# Reviewing nanobody edits against a Roadblock/LAMTOR2 domain

A lone tyrosine, lying near a run of three glycines, marks this site on the Roadblock/LAMTOR2 domain-containing protein of an Armatimonadota bacterium. The glycines belong to a strand that leads into a loop, with helices close by. The binder is a 120-residue nanobody. Every structure here is a prediction, and every judgment about binding comes from those models and not from experiment.

Target sequence: MDSQDVDPREMIRRLRELALTVSPAEVGVPDDAGIWAVVMEIEVSGETATLVGMADGTASLYISSGGGIIGGGDHEVVRAAAQGLVEVAQRADTAAAEPVPDDLPYPAAGSVRFYFRSGALTTTAEVTEEEVADPSHSLHDVFASGHRLLEKLRLAVESQQADDS

Starting nanobody: EVQLVESGGGLVQAGGSLRLSCAASGFTVKNKDAYWYRQAPGKEREWVAAIYSGGSTDYADSVKGRFTISRDNSKNTVYLQMNSLKPEDTAVYYCNVIQDLPGDLRAFWWGQGTQVTVSS

In silico complex, binder last:
Amino acid sequence: MDSQDVDPREMIRRLRELALTVSPAEVGVPDDAGIWAVVMEIEVSGETATLVGMADGTASLYISSGGGIIGGGDHEVVRAAAQGLVEVAQRADTAAAEPVPDDLPYPAAGSVRFYFRSGALTTTAEVTEEEVADPSHSLHDVFASGHRLLEKLRLAVESQQADDS
Amino acid sequence: EVQLVESGGGLVQAGGSLRLSCAASGFTVKNKDAYWYRQAPGKEREWVAAIYSGGSTDYADSVKGRFTISRDNSKNTVYLQMNSLKPEDTAVYYCNVIQDLPGDLRAFWWGQGTQVTVSS
Repeated sequence: MDSQDVDPREMIRRLRELALTVSPAEVGVPDDAGIWAVVMEIEVSGETATLVGMADGTASLYISSGGGIIGGGDHEVVRAAAQGLVEVAQRADTAAAEPVPDDLPYPAAGSVRFYFRSGALTTTAEVTEEEVADPSHSLHDVFASGHRLLEKLRLAVESQQADDS
Repeated sequence: EVQLVESGGGLVQAGGSLRLSCAASGFTVKNKDAYWYRQAPGKEREWVAAIYSGGSTDYADSVKGRFTISRDNSKNTVYLQMNSLKPEDTAVYYCNVIQDLPGDLRAFWWGQGTQVTVSS
């Protein structure tokens, strides 16, 4: 973590930026690979949740207010959900996704923003939650799979909290 | 609803004392690593103190003997008792909690900070 900035919001922004910009080589991915990571961002009660699922089964969740969950892929349920999200994205029609703007935009309230990391190329699409909740939407299955991963991460933490109480 | 909130900061004269609180809701501080950090205007973040999951503690050299970190599981709160305060202790103080989870998962939480101002 960069020692210059303790502000939790800035720390989360930098972790998010790393997830969106890490080179394929640094994570062992060929530049011409297909989709190897999916980022799904949603607005929750005035904060942004940034969910990352990777083909190797690692997952992360960042909350813009200063919290998160990170995982290396040894949690079987989380690993399976992360791999499932990437596999669904590989099958989805992402032709409408565009090159990522330099400012790495957050989703508008009521919208979902996806980033697709495909080899060295990163693309993004923003859709309203209402639109993507419709099963006929081209990104619906990606949206649903992202929510499953989010739920598995949340439950992993919550089950441990119950054991510690 | 899940949050970590610092309180107890304020203005105090040099030589005085303050007790900072770091209250958790939506998760427990029991058996987790907890830390206090601080950042003064124009300076880099400085680690201040740690209390580890097993209960052992550690401190930065600049605060040893003056500051004490502790945890009260019944109140779900981590504390920093700060005695013999110096103007150099002026900073925003941040609480951080970390939990390692099965399957190489790690959860972490940060509070938004509480201001401590020590006047000479």

Residues are numbered sequentially along each chain, with no antibody numbering scheme. In the starting model, CDR3 residues R106 and F108 form backbone hydrogen bonds with target I70 and G68, while the nanobody framework meets target Q4, V6 and P8. Each variant is built on the working design, meaning the best so far, and compared with it.

## T28S and F108Y

Binder T28, in CDR1, grazes target Q161, while F108 rests against target I12, Y62, G67 and G68. For the T28S/F108Y variant, binding is predicted to be far worse, and the starting design stays. No reliable pose emerges. The added hydroxyl may be hard to bury at position 108, though the serine's effect cannot be separated.

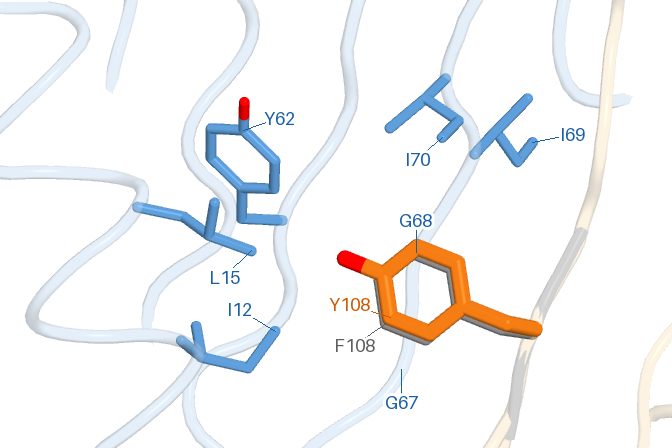
F108Y near target I12, Y62 and G68, with the old side chain gray, the new one orange and target residues blue. These views use one predicted model apiece and draw its polar contacts as dashes; a bond that most other predictions lack is treated as absent in the text.

## F108W and W109L

This pair enlarges the binder's ring beside the glycine strand and shrinks W109, which contacts target V157. Against the working design, the variant is expected to bind much more weakly, and it is dropped. Its placement is too uncertain to yield contacts. Leucine may fail to cover the surface that W109 covers, but either edit could be responsible.

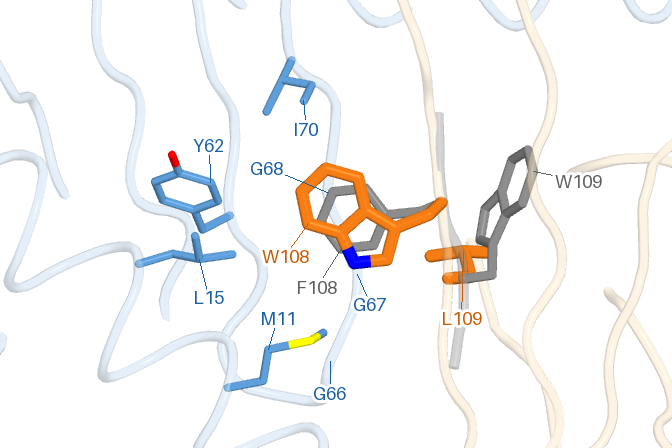
F108W and W109L, with target M11, L15, Y62 and I70.

## L105F and W109R

Binder L105 lies against target G71 and H75, and W109 against target V157. Together, L105F and W109R strongly destabilize the modelled complex, so neither is kept. The nanobody finds no dependable position. A charged arginine plausibly suits the nonpolar valine poorly, and a rigid phenyl ring may also be awkward beside the target loop.

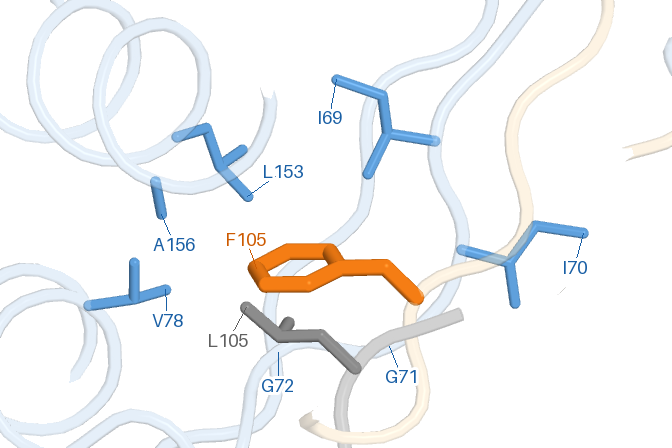
L105F among target I69, G71, V78 and L153.

## F27M and F108W

Binder F27 only brushes target Q161, whereas F108 sits against target I12, Y62 and the glycine strand. For the F27M/F108W variant, predicted binding is about the same, and the working design stands.

M27 remains peripheral. W108 reaches target M11, L15, Y62 and G67 through I70, keeps the backbone bond to G68 and adds a hydrogen bond to the backbone of G66. The pose shifts, bringing binder T28 against target Q161 and D164. However, binder Y94 leaves target P8, and binder W110 loses target M11 and its own bond to G66. These gains and losses may cancel.

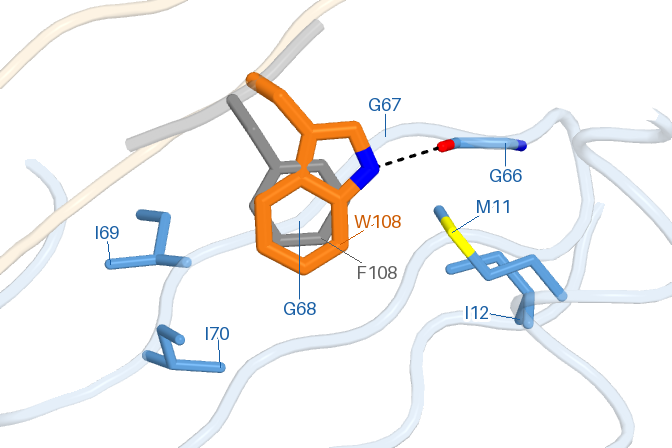
F108W beside target M11, I12 and G66 through I70.

## T28H and K30Y

Both edits lie in CDR1, where T28 skims target Q161 and K30 skims target D164 and S165. The variant and the working design are predicted to bind about equally, so the edits are not adopted. H28 stays marginal, but Y30 leans on target D164 and hydrogen-bonds to the backbone of D164 and S165. Binder N31 also bonds to D164. Contacts at the target's very end may be worth little because chain ends tend to be mobile.

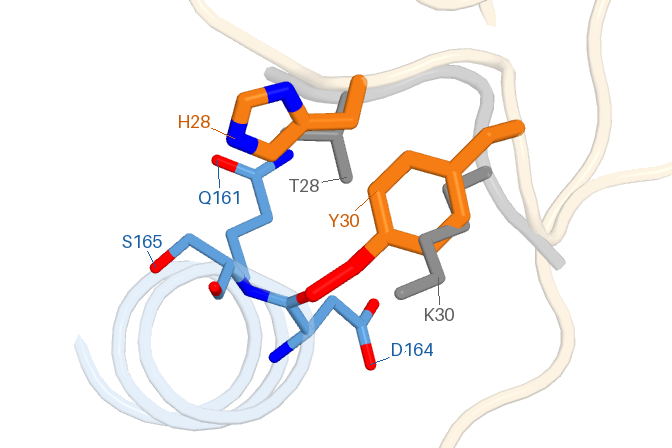
K30Y and T28H near target Q161, D164 and S165.

## K32H and F108W

CDR1 residue K32 has only glancing contact with target Q161 and D164, and binder F108 occupies its spot by target I12 and Y62. The computed outcome of K32H with F108W is a more stable complex, and this becomes the working design.

H32 makes no lasting target contact. W108 again spreads across target M11, L15, Y62 and the strand, bonding to G66 presumably through its indole NH, a donor that phenylalanine lacks. The pose shifts with the same losses at binder Y94 and W110, but now binder R45, W47 and L105 gain target P8, Q4 and G72, respectively. Since F108W brings no net gain alongside F27M, any benefit seems to depend on the accompanying edit.

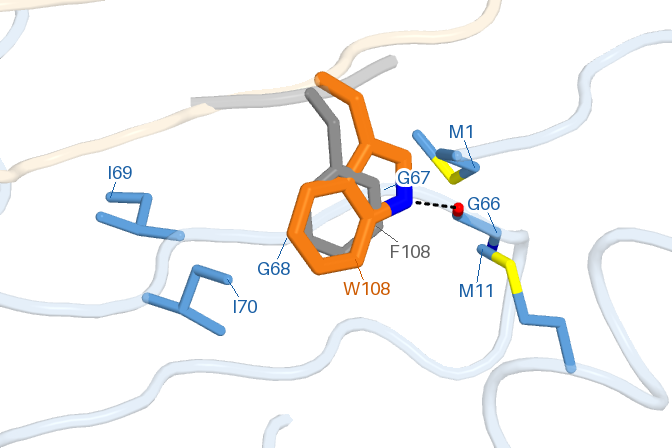
F108W with target M1, M11 and G66 through I70.

## R106N and A107V

Binder R106 pairs its backbone with target I70, and A107 sits against target I69. For the R106N/A107V variant, the interface is predicted to be far worse, and both edits are discarded. There is no trustworthy pose to inspect. A branched valine may crowd the space that alanine fits, and asparagine generally favors strand geometry less than arginine does.

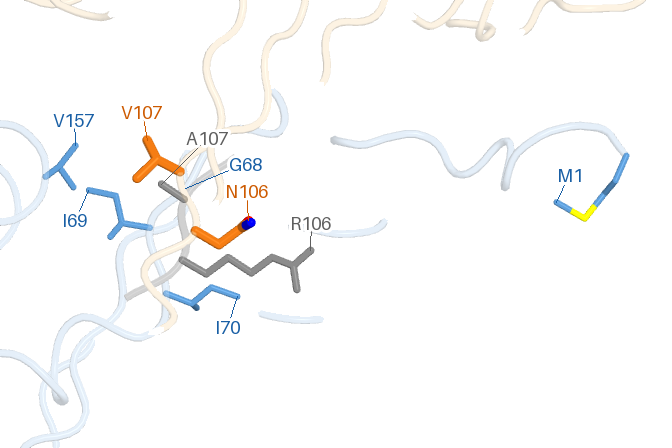
A107V and R106N beside target G68, I69, I70 and V157.

## G103Y and D104G

Binder G103 lightly touches the target loop from G72 to H75. Binder D104 hydrogen-bonds to the backbone of target G72, G73 and D74, despite lying against the like-charged D74. Compared with the working design, the variant has weaker predicted binding and is set aside.

Y103 settles on target D74 and H75, but G104 retains only faint contacts, and binder W47 loses target Q4. The new ring probably does not repay the loss of the aspartate's hydrogen bonds.

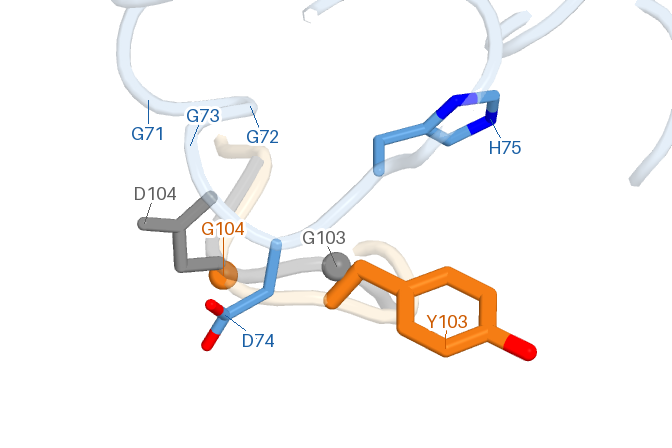
D104G and G103Y along the target loop from G71 to H75.

## I98T and D104I

CDR3 residue I98 has no persistent contact with the target, while D104 bonds to the target loop's backbone. In the prediction, I98T with D104I greatly destabilizes the complex, and the working design is retained. No convincing arrangement results. An isoleucine side chain cannot make those hydrogen bonds, which may explain the decline, although threonine could also disturb the base of CDR3.

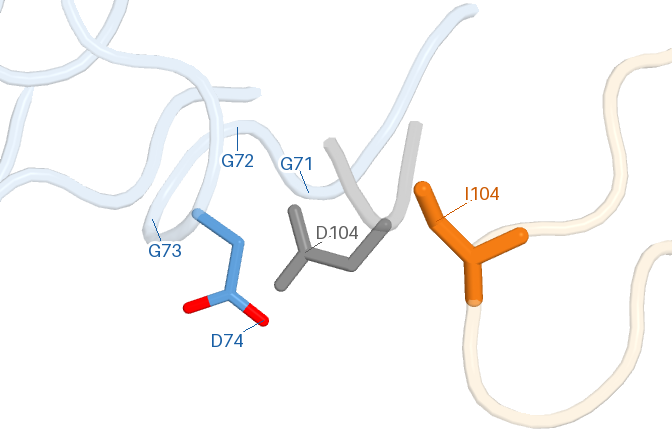
D104I laid onto the working design's pose, beside target G71 through D74.

## R106V and A107Y

These edits replace binder R106, backbone-paired with target I70, and A107, which meets target I69. For the R106V/A107Y variant, modelled binding is much worse, so neither edit survives. The pose is unresolved. Tyrosine may be too bulky for position 107 where the chains run close together, but the valine could contribute too.

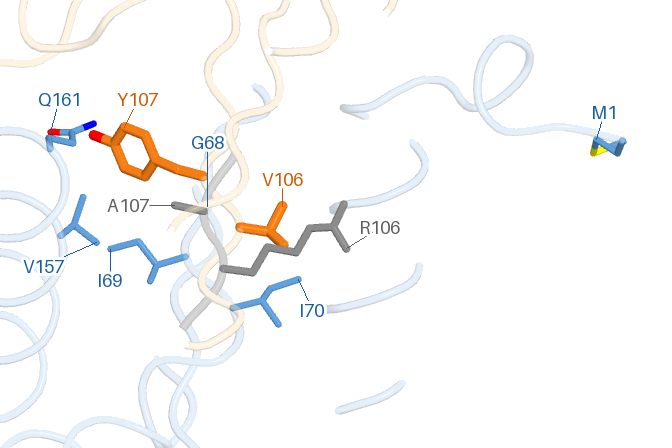
R106V and A107Y near target I69, I70, V157 and Q161.

## I98T and L105F

Binder I98 makes no regular target contact, and L105 lies along target G71, G72 and H75. This variant is expected to bind far more weakly than the working design and is not carried forward.

F105 keeps those neighbors and adds target I69, V78 and L153. Meanwhile binder Y37, W47 and D104 lose their packing against target V6, Q4 and D74, respectively. The larger ring may gain local contact at the expense of overall fit, or T98 may support CDR3 less well.

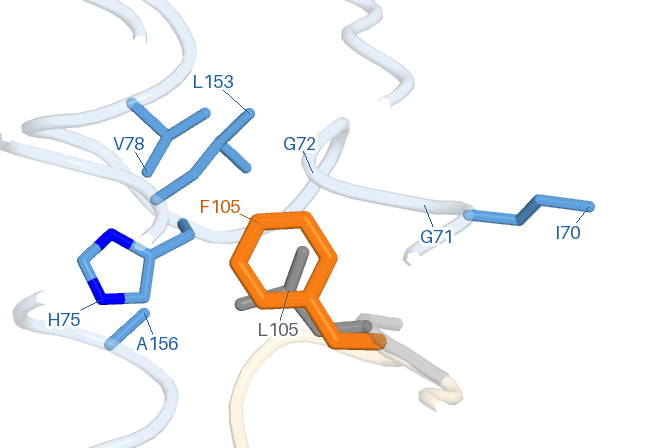
L105F among target G71, H75, V78 and L153.

## P102G and W108F

CDR3 residue P102 rests on target Q160, and W108 spans target M11, L15, Y62 and the glycine strand. The predicted result of P102G with W108F is a less stable complex, leaving the working design in place.

G102 merely grazes target H75. F108 keeps target M11, G67 and G68 and picks up I12, but gives up L15, Y62, I69, I70 and the G66 bond. Binder W109 also loses target V157, although binder T28 gains D164. Both the smaller ring and a floppier CDR3 are plausible costs.

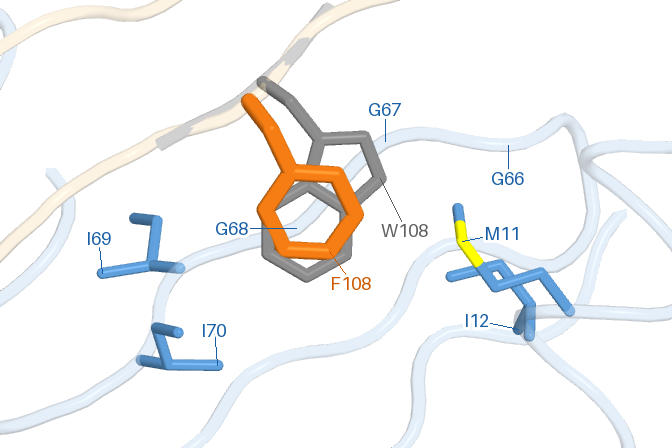
W108F beside target M11, I12 and G66 through I70.

## D104G and W108F

Binder D104 and W108 each hydrogen-bond to the target backbone, at the loop and the glycine strand respectively. For the D104G/W108F variant, computed binding is far worse, and the pair is rejected.

G104 only skims target I70 through G72, and F108 again covers less of the site. Binder T28 and H32 gain hydrogen bonds to target D164, but these peripheral bonds apparently cannot offset the losses at two CDR3 positions.

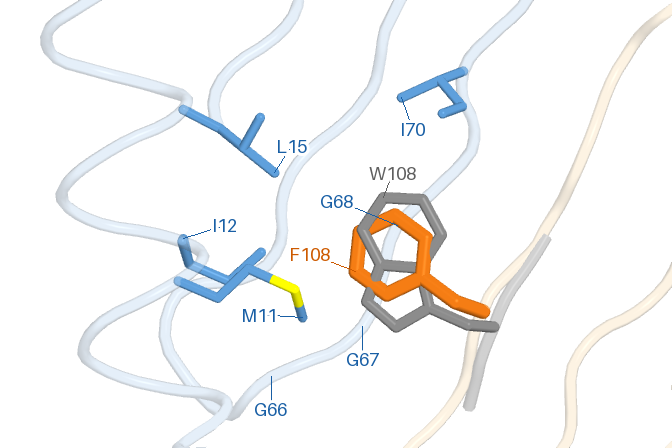
W108F with target M11, I12, L15 and G66 through G68.

## G26A and L101R

In CDR1, G26 brushes target V157 and E158, and in CDR3, L101 sits against target V157. Relative to the working design, the variant is predicted to bind much more weakly, and it is dropped. The model cannot place it with confidence. Arginine may spoil a nonpolar contact, or alanine may restrict a backbone shape that glycine allows.

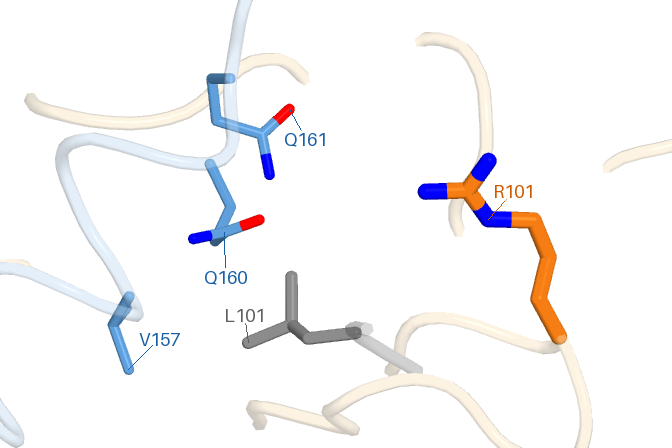
L101R laid onto the working design's pose, near target V157, Q160 and Q161.

## I98V and R106I

Binder I98 has no stable target partner, and R106 engages target I70 through backbone alone. Together, I98V and R106I stabilize the modelled complex, and both enter the working design.

V98 still lacks a steady contact, I106 keeps the I70 bond, and framework E44 gains contact with target D5. These contacts do not explain the improvement. One possibility is that β-branched isoleucine favors the extended backbone needed for strand pairing, though valine there does not rescue A107Y, and I98V may contribute.

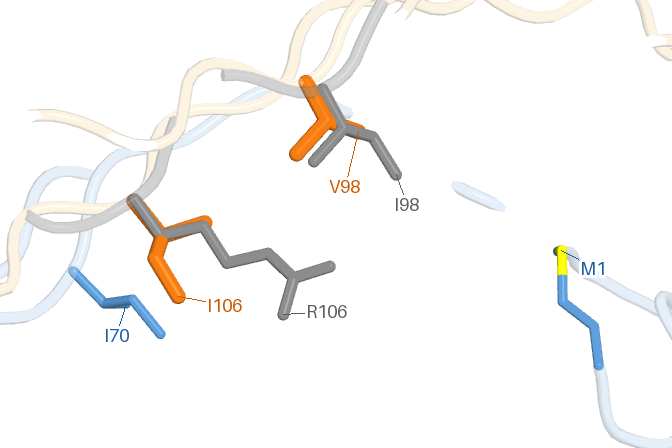
R106I and I98V, with target M1 and I70.

## K30R and A107M

Binder K30 just reaches target D164, while A107 nestles against target I69. For the K30R/A107M variant, binding is predicted to be far worse, and the working design is unchanged. No credible pose is available. Because K30R is a conservative edit at the rim, crowding by methionine is the likelier cause.

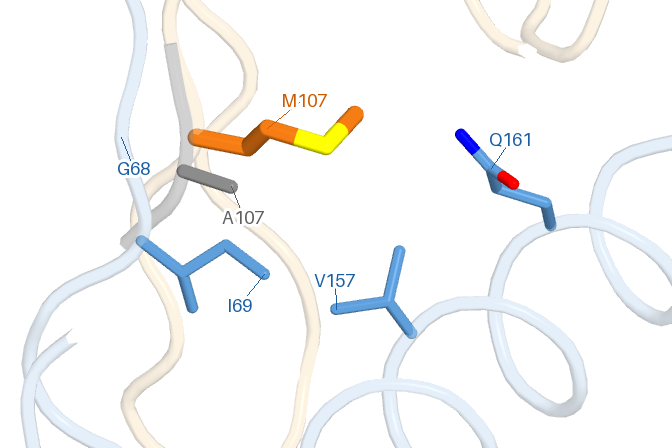
A107M near target G68, I69, V157 and Q161.

## The design with K32H, I98V, R106I and F108W

The best design overall carries these four edits. It is predicted to bind far better than the starting nanobody, and its interface is modelled with confidence.

Final nanobody: EVQLVESGGGLVQAGGSLRLSCAASGFTVKNHDAYWYRQAPGKEREWVAAIYSGGSTDYADSVKGRFTISRDNSKNTVYLQMNSLKPEDTAVYYCNVVQDLPGDLIAWWWGQGTQVTVSS

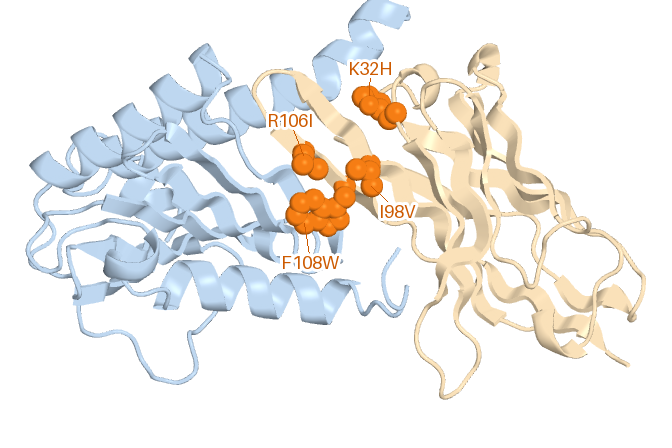
The whole final complex, with the target pale blue, the binder pale orange and the side chains that differ from the start as orange spheres.

## What this target wants from a binder

The predictions favor a CDR3 that pairs with the target strand, bonding the backbone of binder positions 106 and 108 to target I70 and G68. Because all edits come in pairs, individual side-chain preferences are inferences. Tryptophan at 108, accompanied by H32, offers broad packing and a hydrogen bond to target G66. Isoleucine at 106 does well alongside V98. Position 107 appears to need a small side chain, since variants carrying valine, tyrosine or methionine there all fare far worse.

Around that core, the models favor keeping binder L105 and D104 against the target loop, hydrophobic L101 and W109 against target V157, and the framework seated on target Q4, V6 and P8. They argue against arginine at binder 101 or 109, phenylalanine at 105, threonine at 98 and glycine at 102 or 104. Extra CDR1 hydrogen bonds to the target's C-terminus bring no evident predicted gain and seem a poor trade for contacts along the strand and loop.